The target is rhodanese from Alphaproteobacteria: MTKTIKEMLEEANTVVPVISPQDAFDLQKQGALIIDTREIEEVKKSGKVKGAYHIPRGLIEFQNKITNPNGIEDFSPENTIILYCAAGGRAALAGKALNDLGFNSVFNLGGFNDWTSANLPIEKED

The starting antibody Fv, numbered sequentially along each chain: VH: QVQLVQSGAEVKKPGSSVKVSCKASGYTLSSDHMHWVRQAPGQGLEWIGVINPYYGSTAYNQKFKGRATITADKSTSTAYMELSSLRSEDTAVYYCARPVIVPRHPVLVINVWGQGTLVTVSS VL: QIQLTQSPSSLSASVGDRVTITCSASSSVKNLYWYQQKPGKAPKAWIYKASYLLSGVPSRFSGSGSGTDYTLTISSLQPEDFATYYCQQETGGIYTFGGGTKVEIK

All structures and binding effects described here are computed predictions, not laboratory measurements.

Q: Does changing heavy tyrosine 55 to alanine and light glycine 93 to tyrosine loosen the binder's hold?

A: Yes, the predicted hold is far weaker. Heavy Tyr55 rests against target Asn13 and Gly88, hydrogen bonding to Asn108 and the Gly88 backbone, while light Gly93 only grazes target Thr14. The mutant cannot be placed reliably, and neither substitution can be blamed alone.

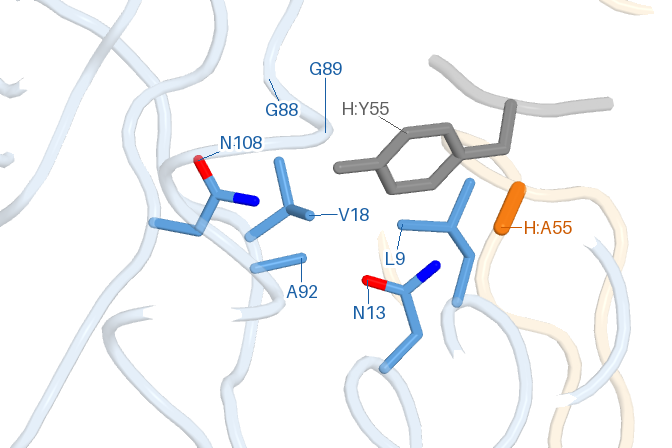
Heavy tyrosine 55 (gray) to alanine (orange), with target Asn13, Gly88 and Asn108 (blue). Only one of the repeated predictions is pictured each time, with dashes for its possible hydrogen bonds; the text follows the consensus of the predictions, so the two can differ.

Q: How does changing heavy serine 57 to tyrosine and light lysine 30 to isoleucine compare with the running best?

A: It is predicted to fall far short. Heavy Ser57 sits against target Glu10, and light Lys30 brushes target Val15. A bulky ring may crowd the helix carrying Glu10, but no dependable structure shows this.

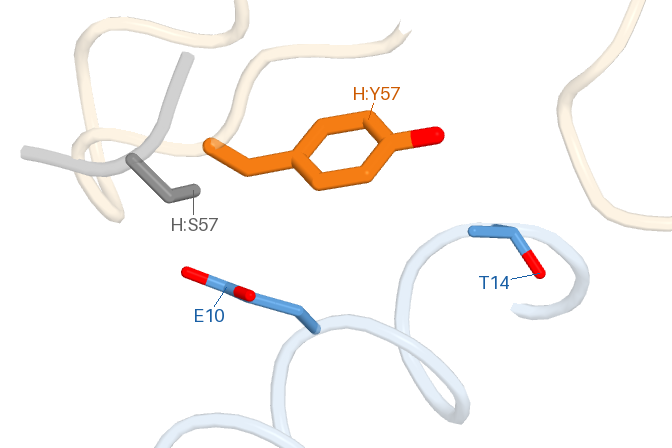
Heavy serine 57 to tyrosine, with target Glu10 and Thr14.

Q: Would heavy serine 57 to lysine be a gain or a loss?

A: A large predicted loss. Lysine could in principle pair with target Glu10, which the serine touches, yet the mutant finds no convincing binding position. Size may matter more than charge here.

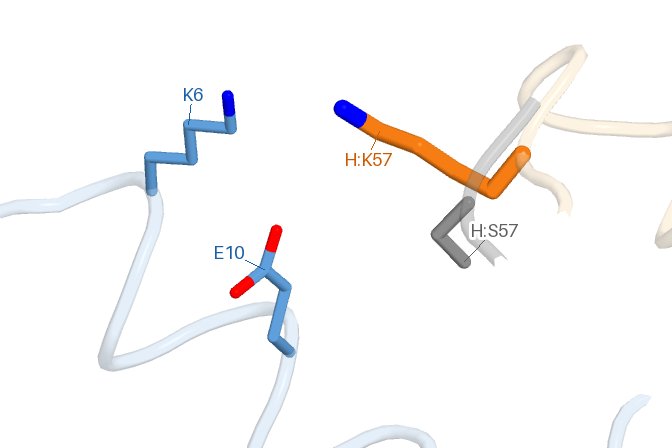
Heavy serine 57 to lysine, with target Lys6 and Glu10.

Q: True or false: changing heavy tyrosine 55 to serine and heavy isoleucine 101 to valine leaves binding about equal?

A: False; predicted binding is worse. Heavy Ile101 lies against target Ile19, Asp23 and Leu27, and heavy Tyr55 against target Asn13 and Gly88. Shrinking both plausibly costs packing, though the mutant's placement is uncertain.

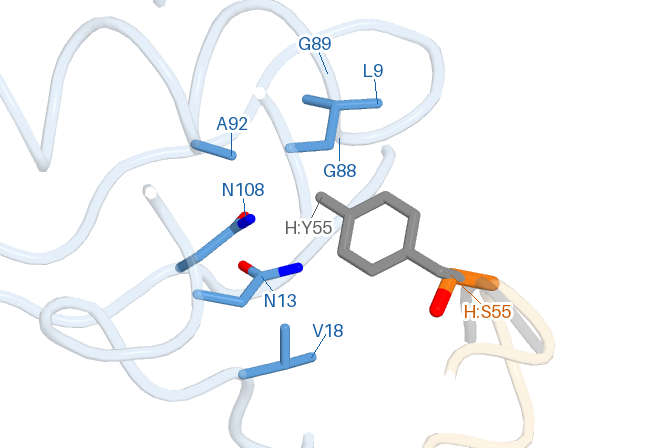
Heavy tyrosine 55 to serine, overlaid on the earlier pose, with target Asn13 and Gly88.

Q: Does heavy tyrosine 54 to histidine reduce the hold on the target?

A: Yes, the modelled hold drops sharply. Heavy Tyr54 touches target Val18, Ala87, Gly110 and Asp114, and hydrogen bonds to Asp114 and the backbones of Ala87 and Gly111. Histidine may be too short to reach these partners; its own contacts are unresolved.

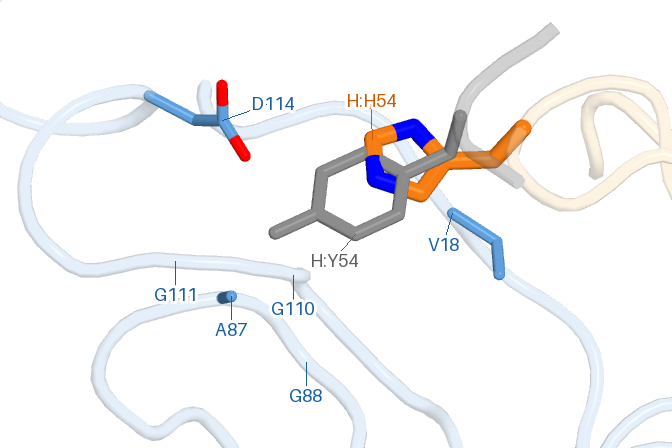
Heavy tyrosine 54 to histidine, with target Ala87, Gly111 and Asp114.

Q: How does the binder fare with heavy tyrosine 55 to alanine and heavy proline 106 to arginine?

A: It is expected to do far worse than the running best. Besides removing the ring beside target Gly88, this puts a long, charged side chain where proline nestles against target Leu27, Thr80 and Phe107. Either could hurt, and no trustworthy structure emerges.

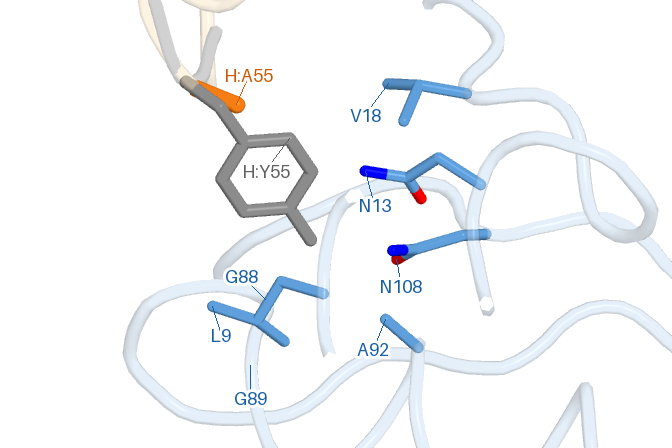
Heavy tyrosine 55 to alanine, overlaid on the earlier pose, with target Asn13 and Gly88.

Q: Is heavy tyrosine 55 to phenylalanine a gain or a loss?

A: A large predicted gain, and this mutant becomes the running best. The hydrogen bonds to target Gly88 and Asn108 disappear, but the ring still meets Asn13 and Gly88 and adds Val18. The hydroxyl's bonds may not repay the cost of taking it out of water.

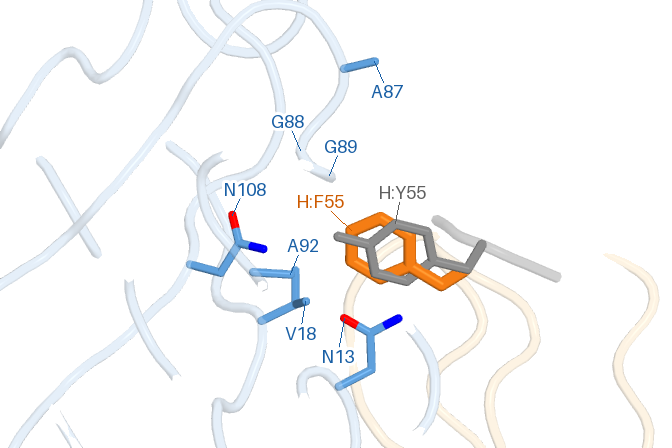
Heavy tyrosine 55 to phenylalanine, with target Asn13, Val18 and Gly88.

Q: True or false: the heavy phenylalanine 55 to asparagine mutant binds about as well as the running best?

A: False; its computed binding is far worse. The ring covering target Asn13, Val18 and Gly88 is gone, and no clear binding arrangement remains. This patch seems to prefer a broad nonpolar surface to a small amide.

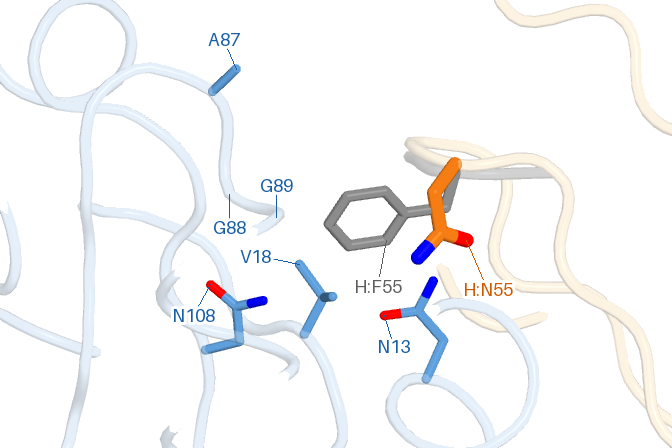
Heavy phenylalanine 55 to asparagine, overlaid on the earlier pose, with target Asn13, Val18 and Gly88.

Q: Does light lysine 30 to asparagine weaken the hold?

A: Yes, the predicted hold is reduced. Light Lys30 just reaches target Asn99 and Asn104, whereas the shorter asparagine makes no lasting contact. Such faint contacts do not fully explain the loss.

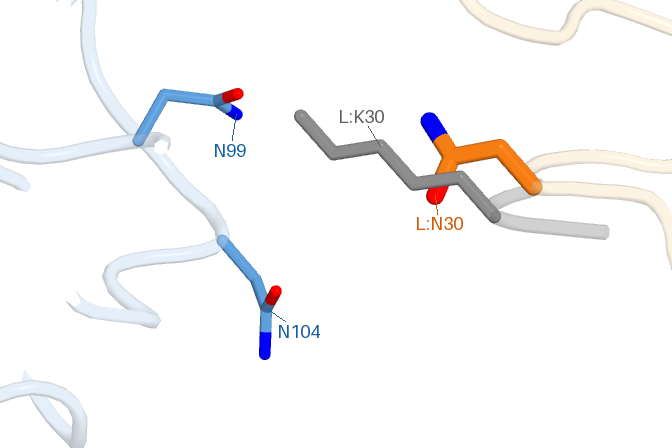
Light lysine 30 to asparagine, with target Asn99 and Asn104.

Q: How does combining heavy aspartate 32 to tyrosine with light glycine 92 to asparagine affect the binder?

A: It is predicted to outperform the running best, and both substitutions carry forward. Heavy Asp32 has no stable partner and, in the starting design, lies near the similarly negative target Asp23. Tyrosine removes that charge, lies against target Ile19 and Ser20, and hydrogen bonds to Ser20 and Asp23. Light Asn92 bonds to target Asn99, where glycine only skims Thr14 and Val15. Either may account for the gain, which comes although heavy Tyr54 and Phe55 lose touch with target Val18.

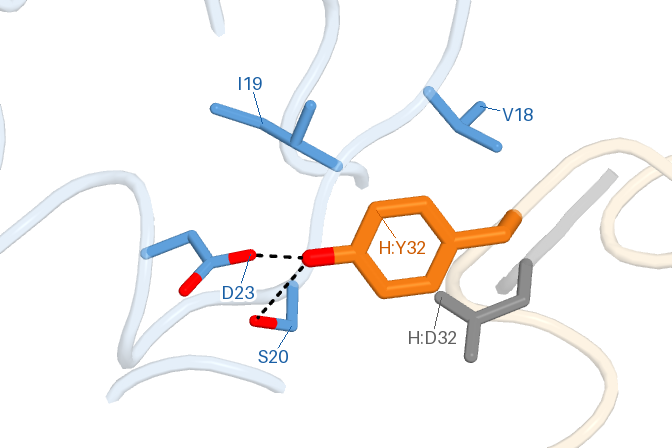
Heavy aspartate 32 to tyrosine, with target Ile19, Ser20 and Asp23.

Q: Would heavy tyrosine 54 to arginine with heavy isoleucine 101 to leucine be a gain or a loss?

A: A predicted gain, giving a new running best. Heavy Arg54 trades tyrosine's contacts with target Gly110, Gly111 and Asp114 for a salt bridge to Asp114. Heavy Leu101 keeps isoleucine's partners, target Asp23, Leu27 and Phe107. Elsewhere, heavy His33 and Asn52 gain packing, while heavy Pro106 leaves target Thr80. The charge pair is a plausible cause, but neither substitution is tested alone.

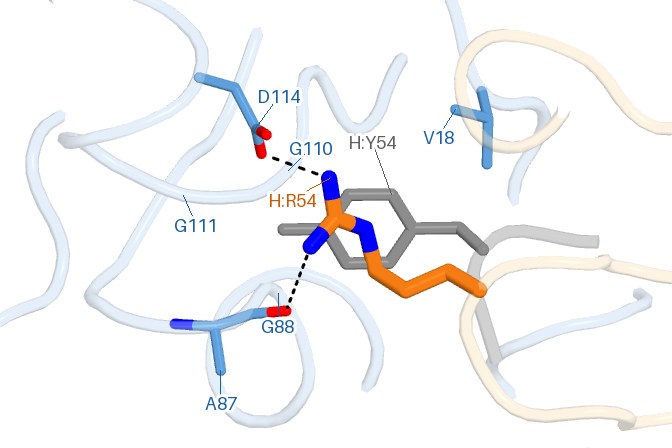
Heavy tyrosine 54 to arginine, with target Gly110, Gly111 and Asp114.

Q: True or false: changing heavy serine 31 to isoleucine and heavy leucine 101 to arginine leaves binding about equal?

A: False; modelled binding is far worse, and the binder shifts. Heavy residue 31 moves from target Ser20 to Glu78 and Asn79. Heavy Arg101 abandons leucine's patch for target Ser105 and the Glu78 backbone, and heavy Tyr32 loses its hydrogen bonds. A charge may be unwelcome against nonpolar target Leu27 and Phe107, though the isoleucine could contribute.

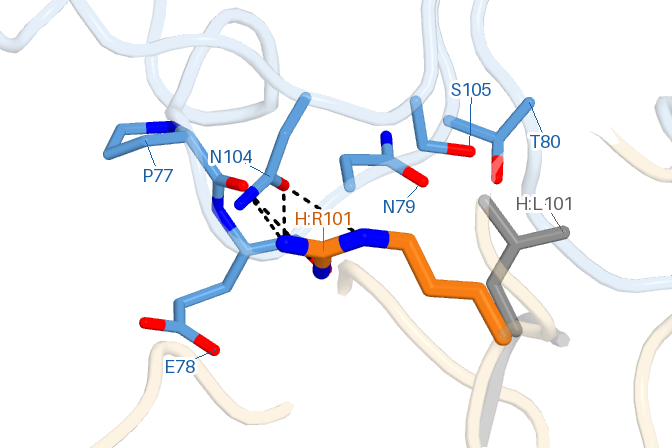
Heavy leucine 101 to arginine, the old binder overlaid on the new pose, with target Glu78 and Ser105.

Q: In the present running best, does heavy serine 57 to lysine reduce the hold?

A: Yes, the predicted hold is greatly reduced. Lysine still touches target Glu10 and Asn13 but lacks serine's hydrogen bond to Asn13. Heavy His33 and Asn52 also lose their bonds to that residue's backbone, although Asn52 picks up its side chain. The longer lysine appears to disturb its neighbours' fit along this helix.

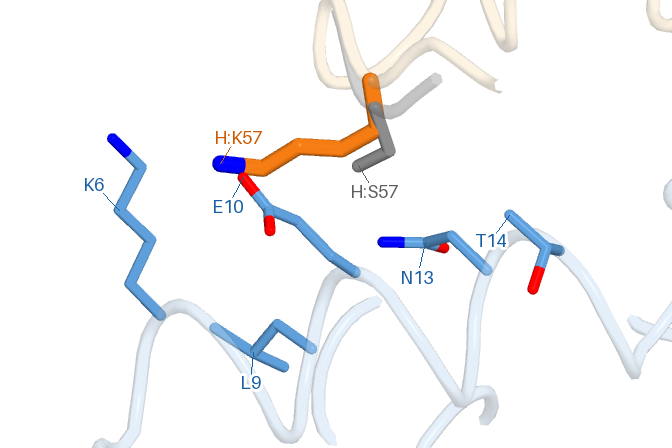
Heavy serine 57 to lysine, with target Glu10, Asn13 and Thr14.

Q: How does heavy arginine 54 to serine with heavy alanine 59 to valine compare with the running best?

A: It is expected to underperform. Heavy Ser54 loses the salt bridge to target Asp114 and finds no replacement, while heavy Val59 touches target Thr14 as alanine does. Bonds to the target Asn13 backbone also vanish. The missing charge pair is a likely factor, but valine may share the blame.

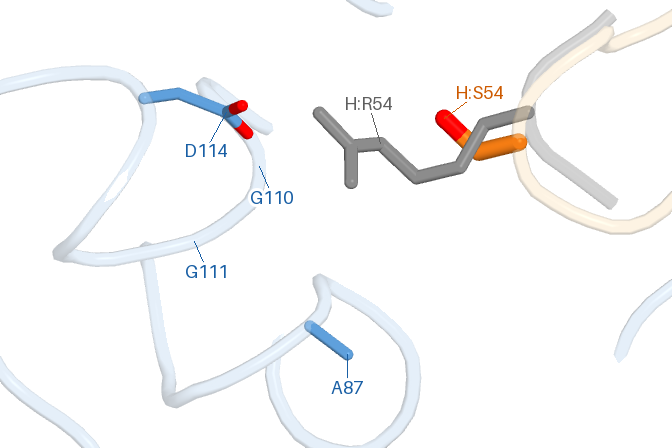
Heavy arginine 54 to serine, with target Gly110 and Asp114.

Q: Would heavy serine 31 to phenylalanine with light asparagine 92 to tyrosine be a gain or a loss?

A: Neither; predicted binding is about the same, so the running best stays. Heavy Phe31 keeps serine's contact with target Ser20 and adds Pro21 and Asp114. Light Tyr92 meets target Val15, but light residues 92 and 30 both lose hydrogen bonds to target Asn99. These effects may cancel.

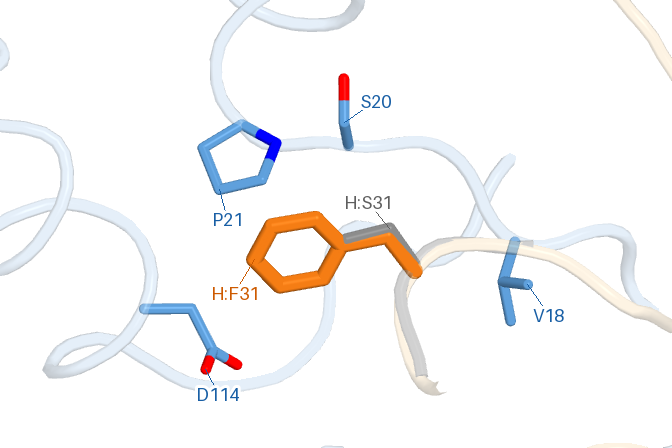
Heavy serine 31 to phenylalanine, with target Ser20, Pro21 and Asp114.

The best design overall, predicted to bind far better than the start, carries heavy Tyr32, Arg54, Phe55 and Leu101 and light Asn92: VH: QVQLVQSGAEVKKPGSSVKVSCKASGYTLSSYHMHWVRQAPGQGLEWIGVINPRFGSTAYNQKFKGRATITADKSTSTAYMELSSLRSEDTAVYYCARPVLVPRHPVLVINVWGQGTLVTVSS VL: QIQLTQSPSSLSASVGDRVTITCSASSSVKNLYWYQQKPGKAPKAWIYKASYLLSGVPSRFSGSGSGTDYTLTISSLQPEDFATYYCQQETNGIYTFGGGTKVEIK

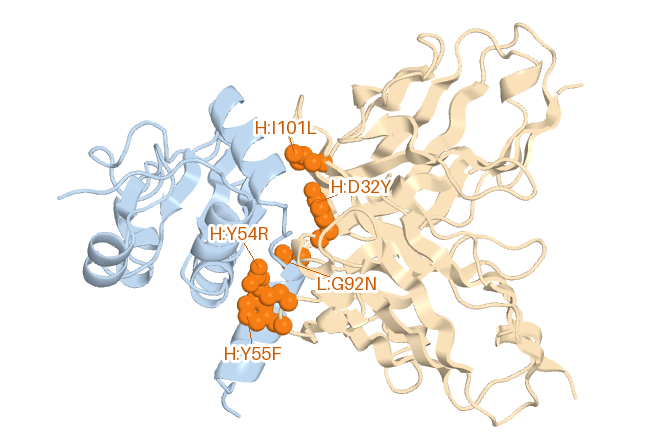
The final complex, with the target pale blue, the binder pale orange and side chains that differ from the start as orange spheres.

Against this target, the predictions favor an interface carried mostly by the heavy chain. The clearest preference is a nonpolar ring at heavy 55 against target Asn13 and Gly88, alongside a small hydrogen-bonding residue at heavy 57. Paired substitutions suggest a long, positive side chain at heavy 54 for target Asp114, a neutral hydrogen-bonding ring at heavy 32 for target Ser20 and Asp23, and nonpolar residues at heavy 101 and 106 for target Leu27 and Phe107. Light Lys30 and Asn92 supply polar contacts to target Asn99.

The predictions disfavor small residues at heavy 55, bulky ones at heavy 57, shorter ones at heavy 54 or light 30, and probably arginine against the target's nonpolar patch.